Researcher: A lysine on one of the target's helices has a histidine, a tyrosine, an aspartate and a phenylalanine from the starting nanobody gathered around it. The target is a GGDEF domain-containing protein from an unclassified Zixibacteria bacterium.

Target sequence: MAELDLKTPFKEEIENLNSLFTSHQTFGLRALQELKRAERYSEFVSLILIDLEKGLGVLSKKQKQAFLAYDWEKDVYDLVKKEVRQTDVISGFENKKMALLLTETSQDGAKALAKRLSEEILLHLAAERKKLLDPRTLMKIVSFPDKEKGKEKFLSVVETLRANRFTLSRRDK

Starting nanobody: QVQLQESGGGLVQAGGSLRLSCAVSGIIFSDYHMYWYRQAPGKQRELVAIIYSDGFTLYADSAKGRFTISRDNTKNTVYLQMDNLKPEDTAVYYCNARQGMDEYWGQGTQVTVSS

Folding the sequences together gives this model.
């Protein structure tokens, strides 16, 4: 029986645990848990929502179709995965959206990451073609604590992520 | 103490080549993504190239096909090989290291391309 090598950094086990939050529903539950911990212990937590459909809002219908014909979701996911820490949690793509849960991260830290991710995503996608995404609408950031509405905005993003699952099953907008 | 020290800049004629280096100390270099940025007088700083900790690279359109970013984890050094230089490549070039929210900048090295 091989004993666990304590020199091994547990990287694979942490990645396997984080894969449990790939769905928006389980991601949302983890995000609520982290909000409660941040509130109880006076810590920072942030969410970034990446919305490929809103980011494409300035493009024509033909340009959106051409963009969506590639597996851009995998490319964006892979770039995000490189940029986050092992303690951060990322969802998969559902309905052209993915989310990042950034533990111990203030609004300023989340804004800096979102800006850098936007630039890298556009550079990667634009390396072959014209820019197809509007960085101003691509990402939404909410943080706790933040001014008077941080908790409310955080909860609203979580509800939006979870409602996408129910919206698909009901077929309504 | 984290230090990023750029070198290899200078004056070169259009069509020429330069190799920039950035020696890094005070971090676990192999865990960091490495970036080159540049800033021309009166312009905003712009990204030139990225090499991630896993070796994956990205290039700005202005650099693609002419510049090559590489890293040597045994020397804690990132490089930018710049070929077929143009006057519009004239700028101060900055090395940047990032991992998550940690970020460090070098002081920059001047590259001047004469026509």
């Amino acid at each position: 029986m091989a004993e666990l090598d304590l020199k091994t950094p547990f990287k694979e086990e942490i990645e396997n645990l984080n894969s449990l939050f790939t769905s928006h529903q389980t991601f949302g539950l983890r995000a609520l848990q982290e909000l409660k911990r941040a509130e109880r212990y006076s810590e920072f937590v942030s969410l970034i929502l990446i919305d490929l459909e809103k980011g494409l809002g300035v493009l024509s219908k033909k340009q959106k179709q051409a963009f969506l014909a590639y597996d851009w979701e995998k490319d964006v996911y892979d770039l995000v995965k490189k940029e986050v820490r092992q303690t951060d949690v990322i969802s998969g793509f559902e309905n052209k959206k993915m989310a990042l849960l950034l533990t111990e991260t203030s609004q300023d830290g989340a804004k800096a990451l979102a800006k850098r991710l936007s630039e890298e995503i556009l550079l990667h996608l634009a390396a072959e073609r014209k820019k197809l995404l509007d960085p101003r609408t691509l990402m939404k950031i909410v943080s706790f604590p933040d001014k008077e509405k941080g908790k409310e905005k955080f909860l609203s993003v979580v509800e939006t992520l979870r409602a996408n699952r129910f919206t698909l099953s009901r077929r309504d907008k | 103490q984290v230090q990023l020290q750029e070198s290899g800049g200078g004056l070169v004629q259009a069509g020429g080549s330069l190799r920039l280096s950035c020696a890094v100390s005070g971090i676990i270099f192999s865990d960091y993504h490495m970036y080159w940025y540049r800033q021309a007088p009166g312009k905003q700083r712009e990204l030139v190239a990225i090499i991630y900790s896993d070796g994956f690279t990205l290039y700005a359109d202005s650099a693609k096909g002419r510049f090559t970013i590489s890293r040597d984890n045994t020397k804690n050094t990132v490089y930018l090989q710049m070929d077929n230089l143009k006057p519009e490549d004239t700028a101060v070039y900055y090395c940047n290291a990032r991992q998550g929210m940690d970020e460090y900048w070098g002081q920059g090295t001047q590259v001047t391309v004469s026509s």

Modeller: That is the target's Lys82, numbering each chain sequentially rather than by an antibody scheme. The complexes are computed, so every structure and outcome here is a prediction, not a measurement.

Researcher: Does G100S, in CDR3, bind less well than the starting design?

Modeller: No, just as well by prediction. Gly100 only grazes the target's Glu83, Arg85 and Arg116. Serine rests against Arg85 and makes a backbone hydrogen bond to Arg116, without evident benefit. The start remains the incumbent.

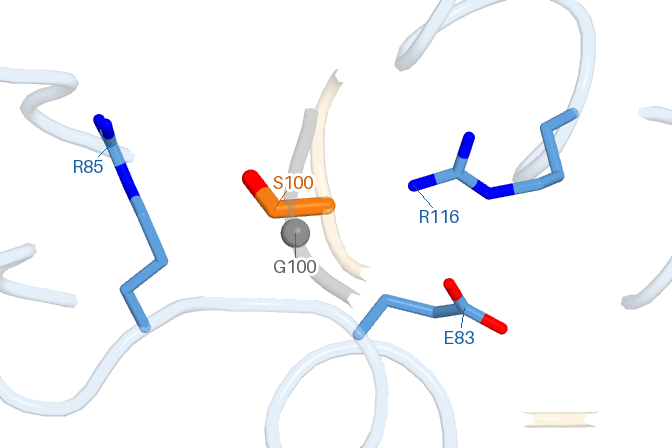
G100S beside the target's Glu83, Arg85 and Arg116, with the old side chain gray, the new one orange and target residues blue. Each close-up shows one of several predicted models, with close polar atoms joined by dashes; the text follows the consensus of the predictions, so the two can differ.

Researcher: Does F56S, in CDR2, strengthen or weaken the complex?

Modeller: Neither, in the model. Phe56 lies against the target's Lys82, and serine hydrogen-bonds to it instead, while the binder's Leu58 loses touch with the target's His124. The trade looks even, and Phe56 stays.

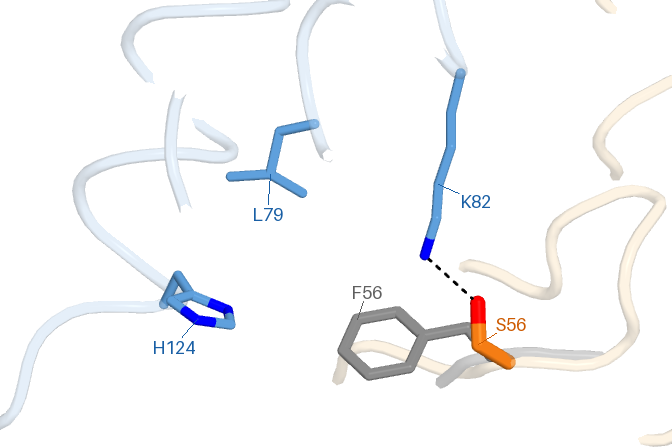
F56S with the target's Leu79, Lys82 and His124.

Researcher: What does F56V do to binding?

Modeller: It weakens predicted binding, and the nanobody has no reliable placement. Valine may fail to replace the ring against Lys82, and its side chain cannot hydrogen-bond.

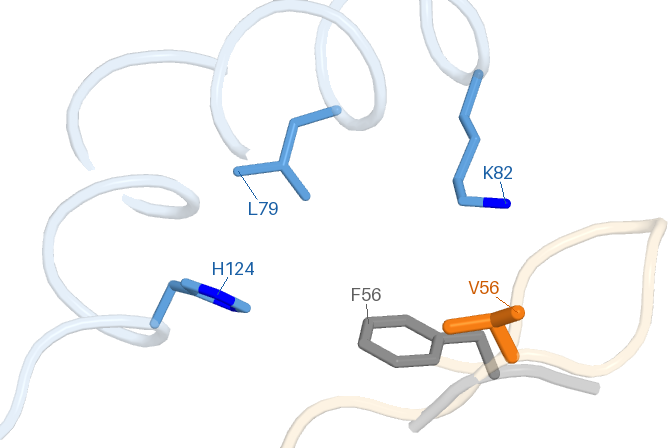
F56V near the target's Leu79, Lys82 and His124.

Researcher: Is H33R, in CDR1, an upgrade?

Modeller: No, a large predicted downgrade. His33 hydrogen-bonds to the backbone of the target's Lys82. The variant's position is uncertain, but a long, positive arginine plausibly fits badly so close to a lysine.

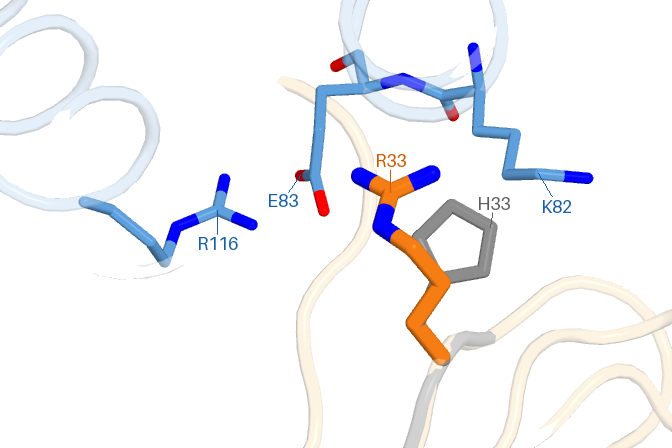
H33R overlaid on the earlier pose, with the target's Lys82, Glu83 and Arg116.

Researcher: Does Y59F/R98E bind less well than the incumbent?

Modeller: Yes, far less well by prediction, with no trustworthy arrangement. Tyr59 in CDR2 only brushes the target's Leu123. Arg98 in CDR3 leans on the target's Arg116 despite their like charges. Glutamate might seem a remedy, but the target's acidic Glu83 is also nearby. Neither mutation can be blamed alone.

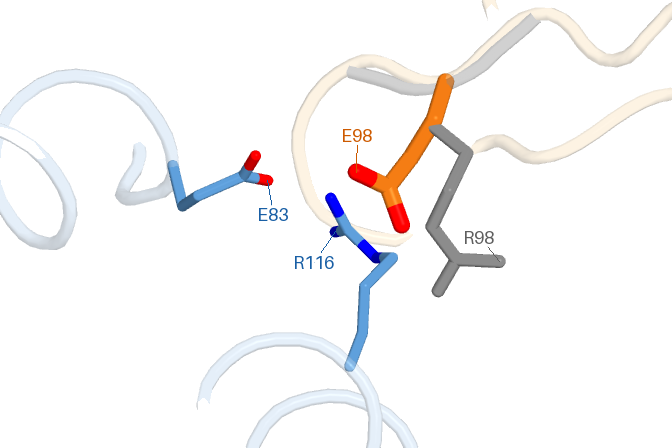
R98E overlaid on the earlier pose, with the target's Glu83 and Arg116.

Researcher: Does G100R strengthen or weaken the complex?

Modeller: It strengthens the modelled complex. Where glycine hardly reached, arginine forms a salt bridge with the target's Asp88, hydrogen-bonds to Thr105, lies against Arg85 and Leu102, and makes a backbone hydrogen bond to Arg116. These gains apparently outweigh Arg85's like charge. This design becomes the incumbent.

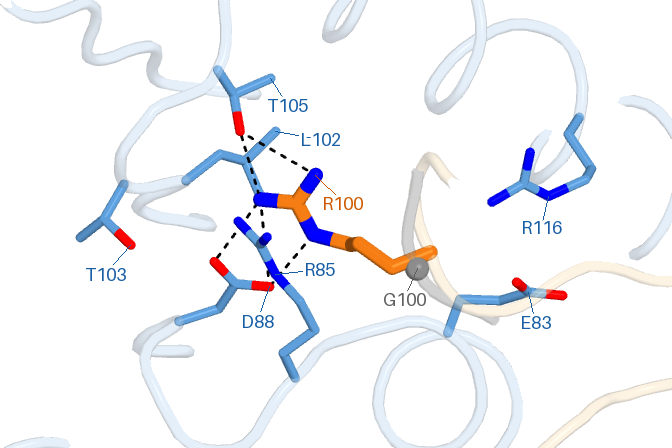
G100R among the target's Arg85, Asp88, Leu102, Thr105 and Arg116.

Researcher: What does D54S/L58I, both in CDR2, do to binding?

Modeller: It sharply weakens predicted binding and leaves the docking uncertain. Asp54 pairs with the target's Lys82, and Leu58 nestles against Glu120 and His124. Serine removes the charge and isoleucine moves the branch point; either could be responsible.

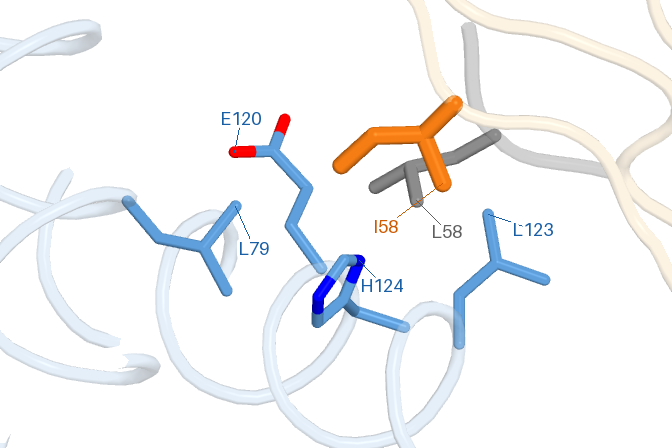
L58I with the target's Glu120, Leu123 and His124.

Researcher: Is R100N an upgrade?

Modeller: No, a predicted downgrade. Asparagine still touches the target's Arg85 but loses the links to Asp88, Leu102, Thr105 and Arg116, probably because it is too short. Arg100 stays.

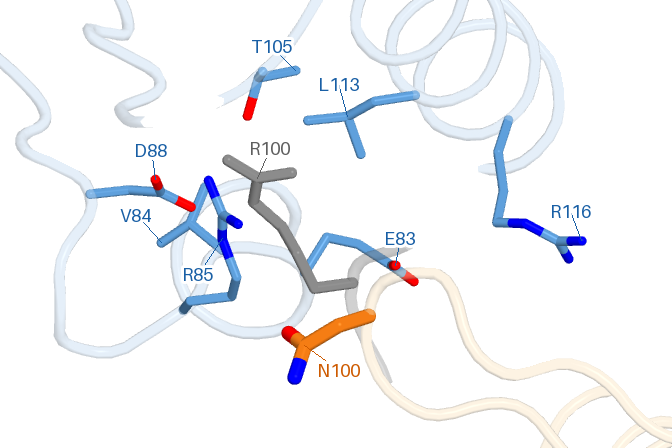
R100N with the target's Arg85, Asp88, Thr105 and Arg116.

Researcher: Does F56Q bind less well than the incumbent?

Modeller: Yes, the model expects it to. Glutamine swaps the ring's contact with the target's Lys82 for a hydrogen bond. Serine made that swap harmlessly in the starting design, and the contacts don't explain the difference.

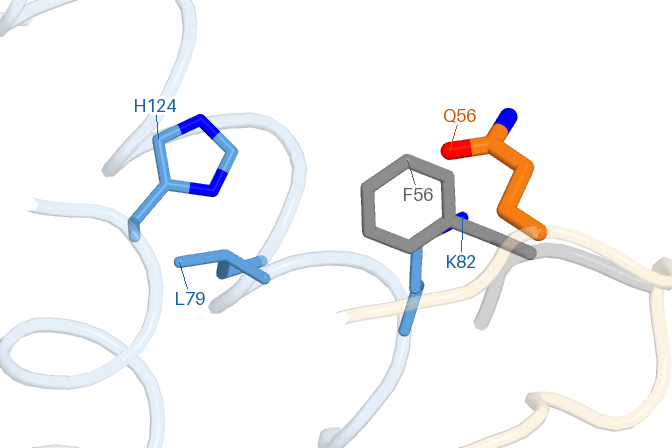
F56Q beside the target's Leu79, Lys82 and His124.

Researcher: Does Y35S/Y52F strengthen or weaken the complex?

Modeller: It strengthens it, by prediction. Tyr35 in CDR1 hydrogen-bonds to the target's Glu83 and Glu120, whereas serine makes no lasting contact. In CDR2, Phe52 still lies against Lys82 and Glu120, without the tyrosine's hydrogen bond to Glu120 or its contact with Leu79. Meanwhile, the binder's Arg98 gains salt bridges to both glutamates, perhaps because the tyrosines no longer occupy them. The credit belongs to the pair, and both mutations join the incumbent.

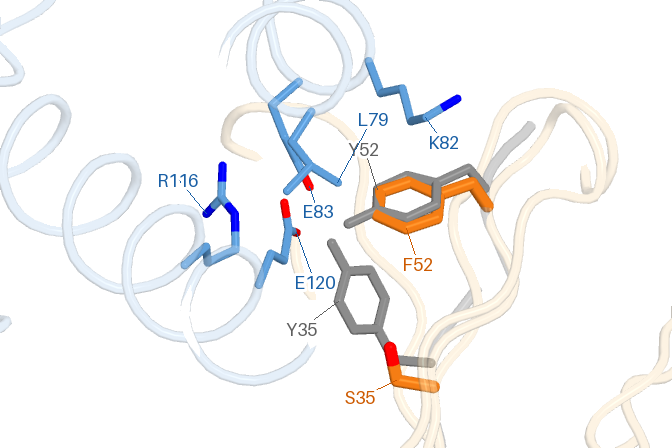
Y35S/Y52F with the target's Lys82, Glu83 and Glu120.

Researcher: What does R98T do to binding?

Modeller: Nothing notable; predicted binding holds steady. Threonine gives up those salt bridges but still touches the target's Arg116, now without a like charge. The binder's Tyr37 gains a hydrogen bond to Glu119, and its Met101 meets Thr105. These changes may compensate, so the bridges look dispensable. The incumbent keeps Arg98.

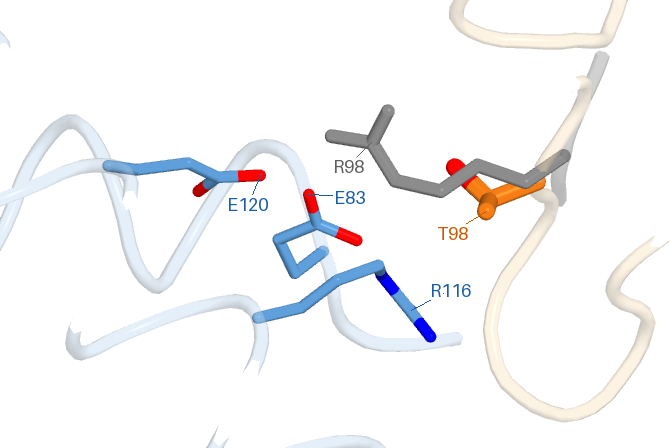
R98T with the target's Glu83, Arg116 and Glu120.

Researcher: Is R100Y an upgrade?

Modeller: Yes, a predicted upgrade, and it is carried forward. Tyrosine gives up the target's Asp88 and Leu102 but keeps the hydrogen bonds to Thr105 and Arg116. It lies against Val84 and Arg85 and also hydrogen-bonds to Arg85. A large, neutral side chain probably suits that positive neighbor better.

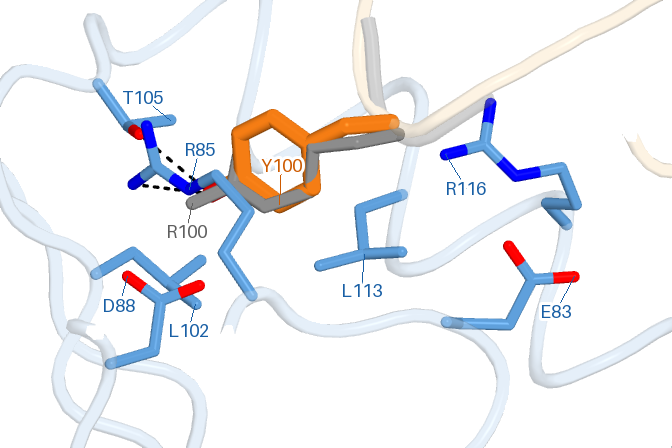
R100Y with the target's Arg85, Asp88, Thr105 and Arg116.

Researcher: Does L58S/Y100G bind less well than the incumbent?

Modeller: Yes, far less well in the model, which finds no convincing placement. The pair removes Leu58's bulk from the target's Glu120, Leu123 and His124, and Tyr100's ring from Val84 and Arg85. Both patches likely suffer, though their shares can't be separated.

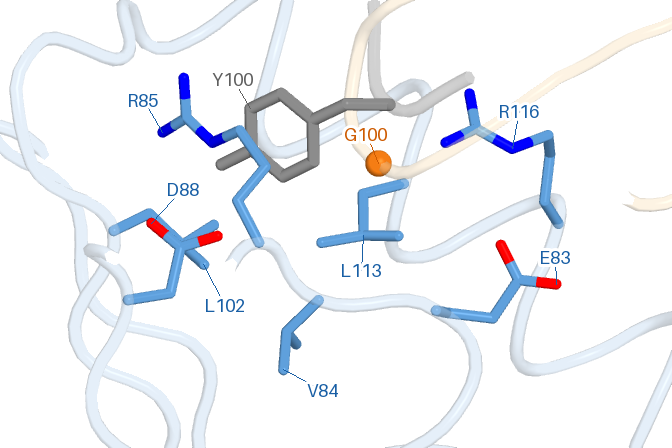
Y100G near the target's Val84, Arg85 and Arg116.

Researcher: Does F56N strengthen or weaken the complex?

Modeller: It weakens the predicted complex. Asparagine scarcely reaches the target's Lys82, where the ring sat, and a new contact between the binder's Phe52 and the target's Leu79 apparently doesn't compensate.

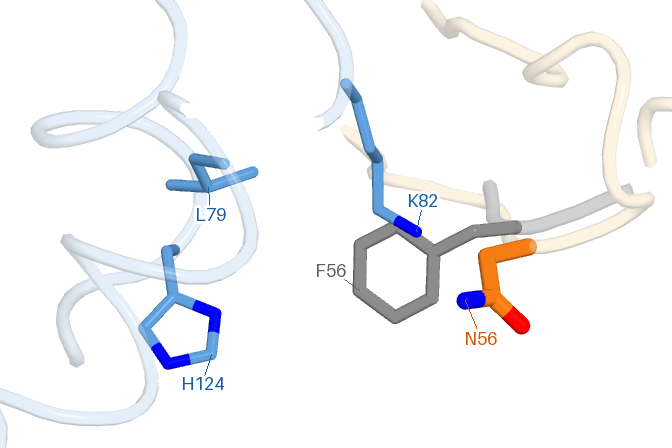
F56N with the target's Leu79, Lys82 and His124.

Researcher: What does R98Y do to binding?

Modeller: It greatly weakens predicted binding, leaving no dependable pose. Tyrosine cannot form Arg98's salt bridges to the target's Glu83 and Glu120, but neither can threonine, which is tolerated. A rigid ring may simply crowd the space beside Arg116.

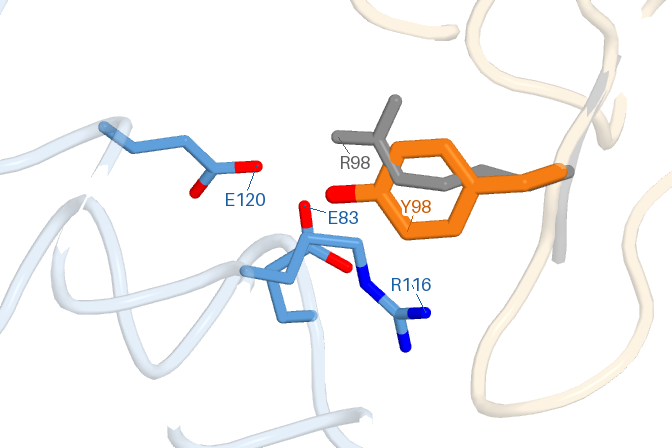
R98Y overlaid on the earlier pose, with the target's Glu83, Arg116 and Glu120.

Researcher: Which design comes out best overall?

Modeller: The one carrying Y35S/Y52F/G100Y. It is predicted to bind far better than the start, with a confidently modelled interface.

Final nanobody: QVQLQESGGGLVQAGGSLRLSCAVSGIIFSDYHMSWYRQAPGKQRELVAIIFSDGFTLYADSAKGRFTISRDNTKNTVYLQMDNLKPEDTAVYYCNARQYMDEYWGQGTQVTVSS

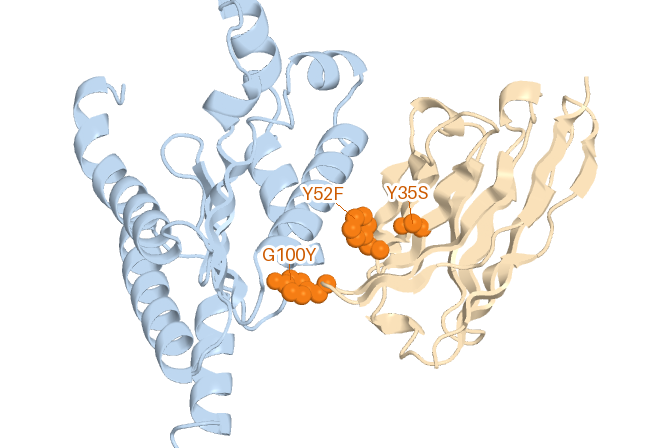
The final complex, with the target pale blue, the binder pale orange and side chains that differ from the start as orange spheres.

Researcher: What does this target want from a binder?

Modeller: Around the target's Lys82, the predictions favor keeping the binder's His33 for its backbone hydrogen bond, Asp54 for its charge and Phe56 for its ring. Leu58 covers Glu120, Leu123 and His124, although Asp54 and Leu58 are only ever changed alongside another mutation. In the framework, Leu47 touches Leu123 and Asp61 pairs with Lys130.

Position 100 is best served by a large side chain that can hydrogen-bond, with tyrosine ahead of arginine. Near the target's Glu83 and Glu120, the predictions favor Ser35 and Phe52 together, with arginine or threonine at 98. They disfavor arginine at 33, tyrosine at 98, valine, glutamine or asparagine at 56, and short side chains at 100.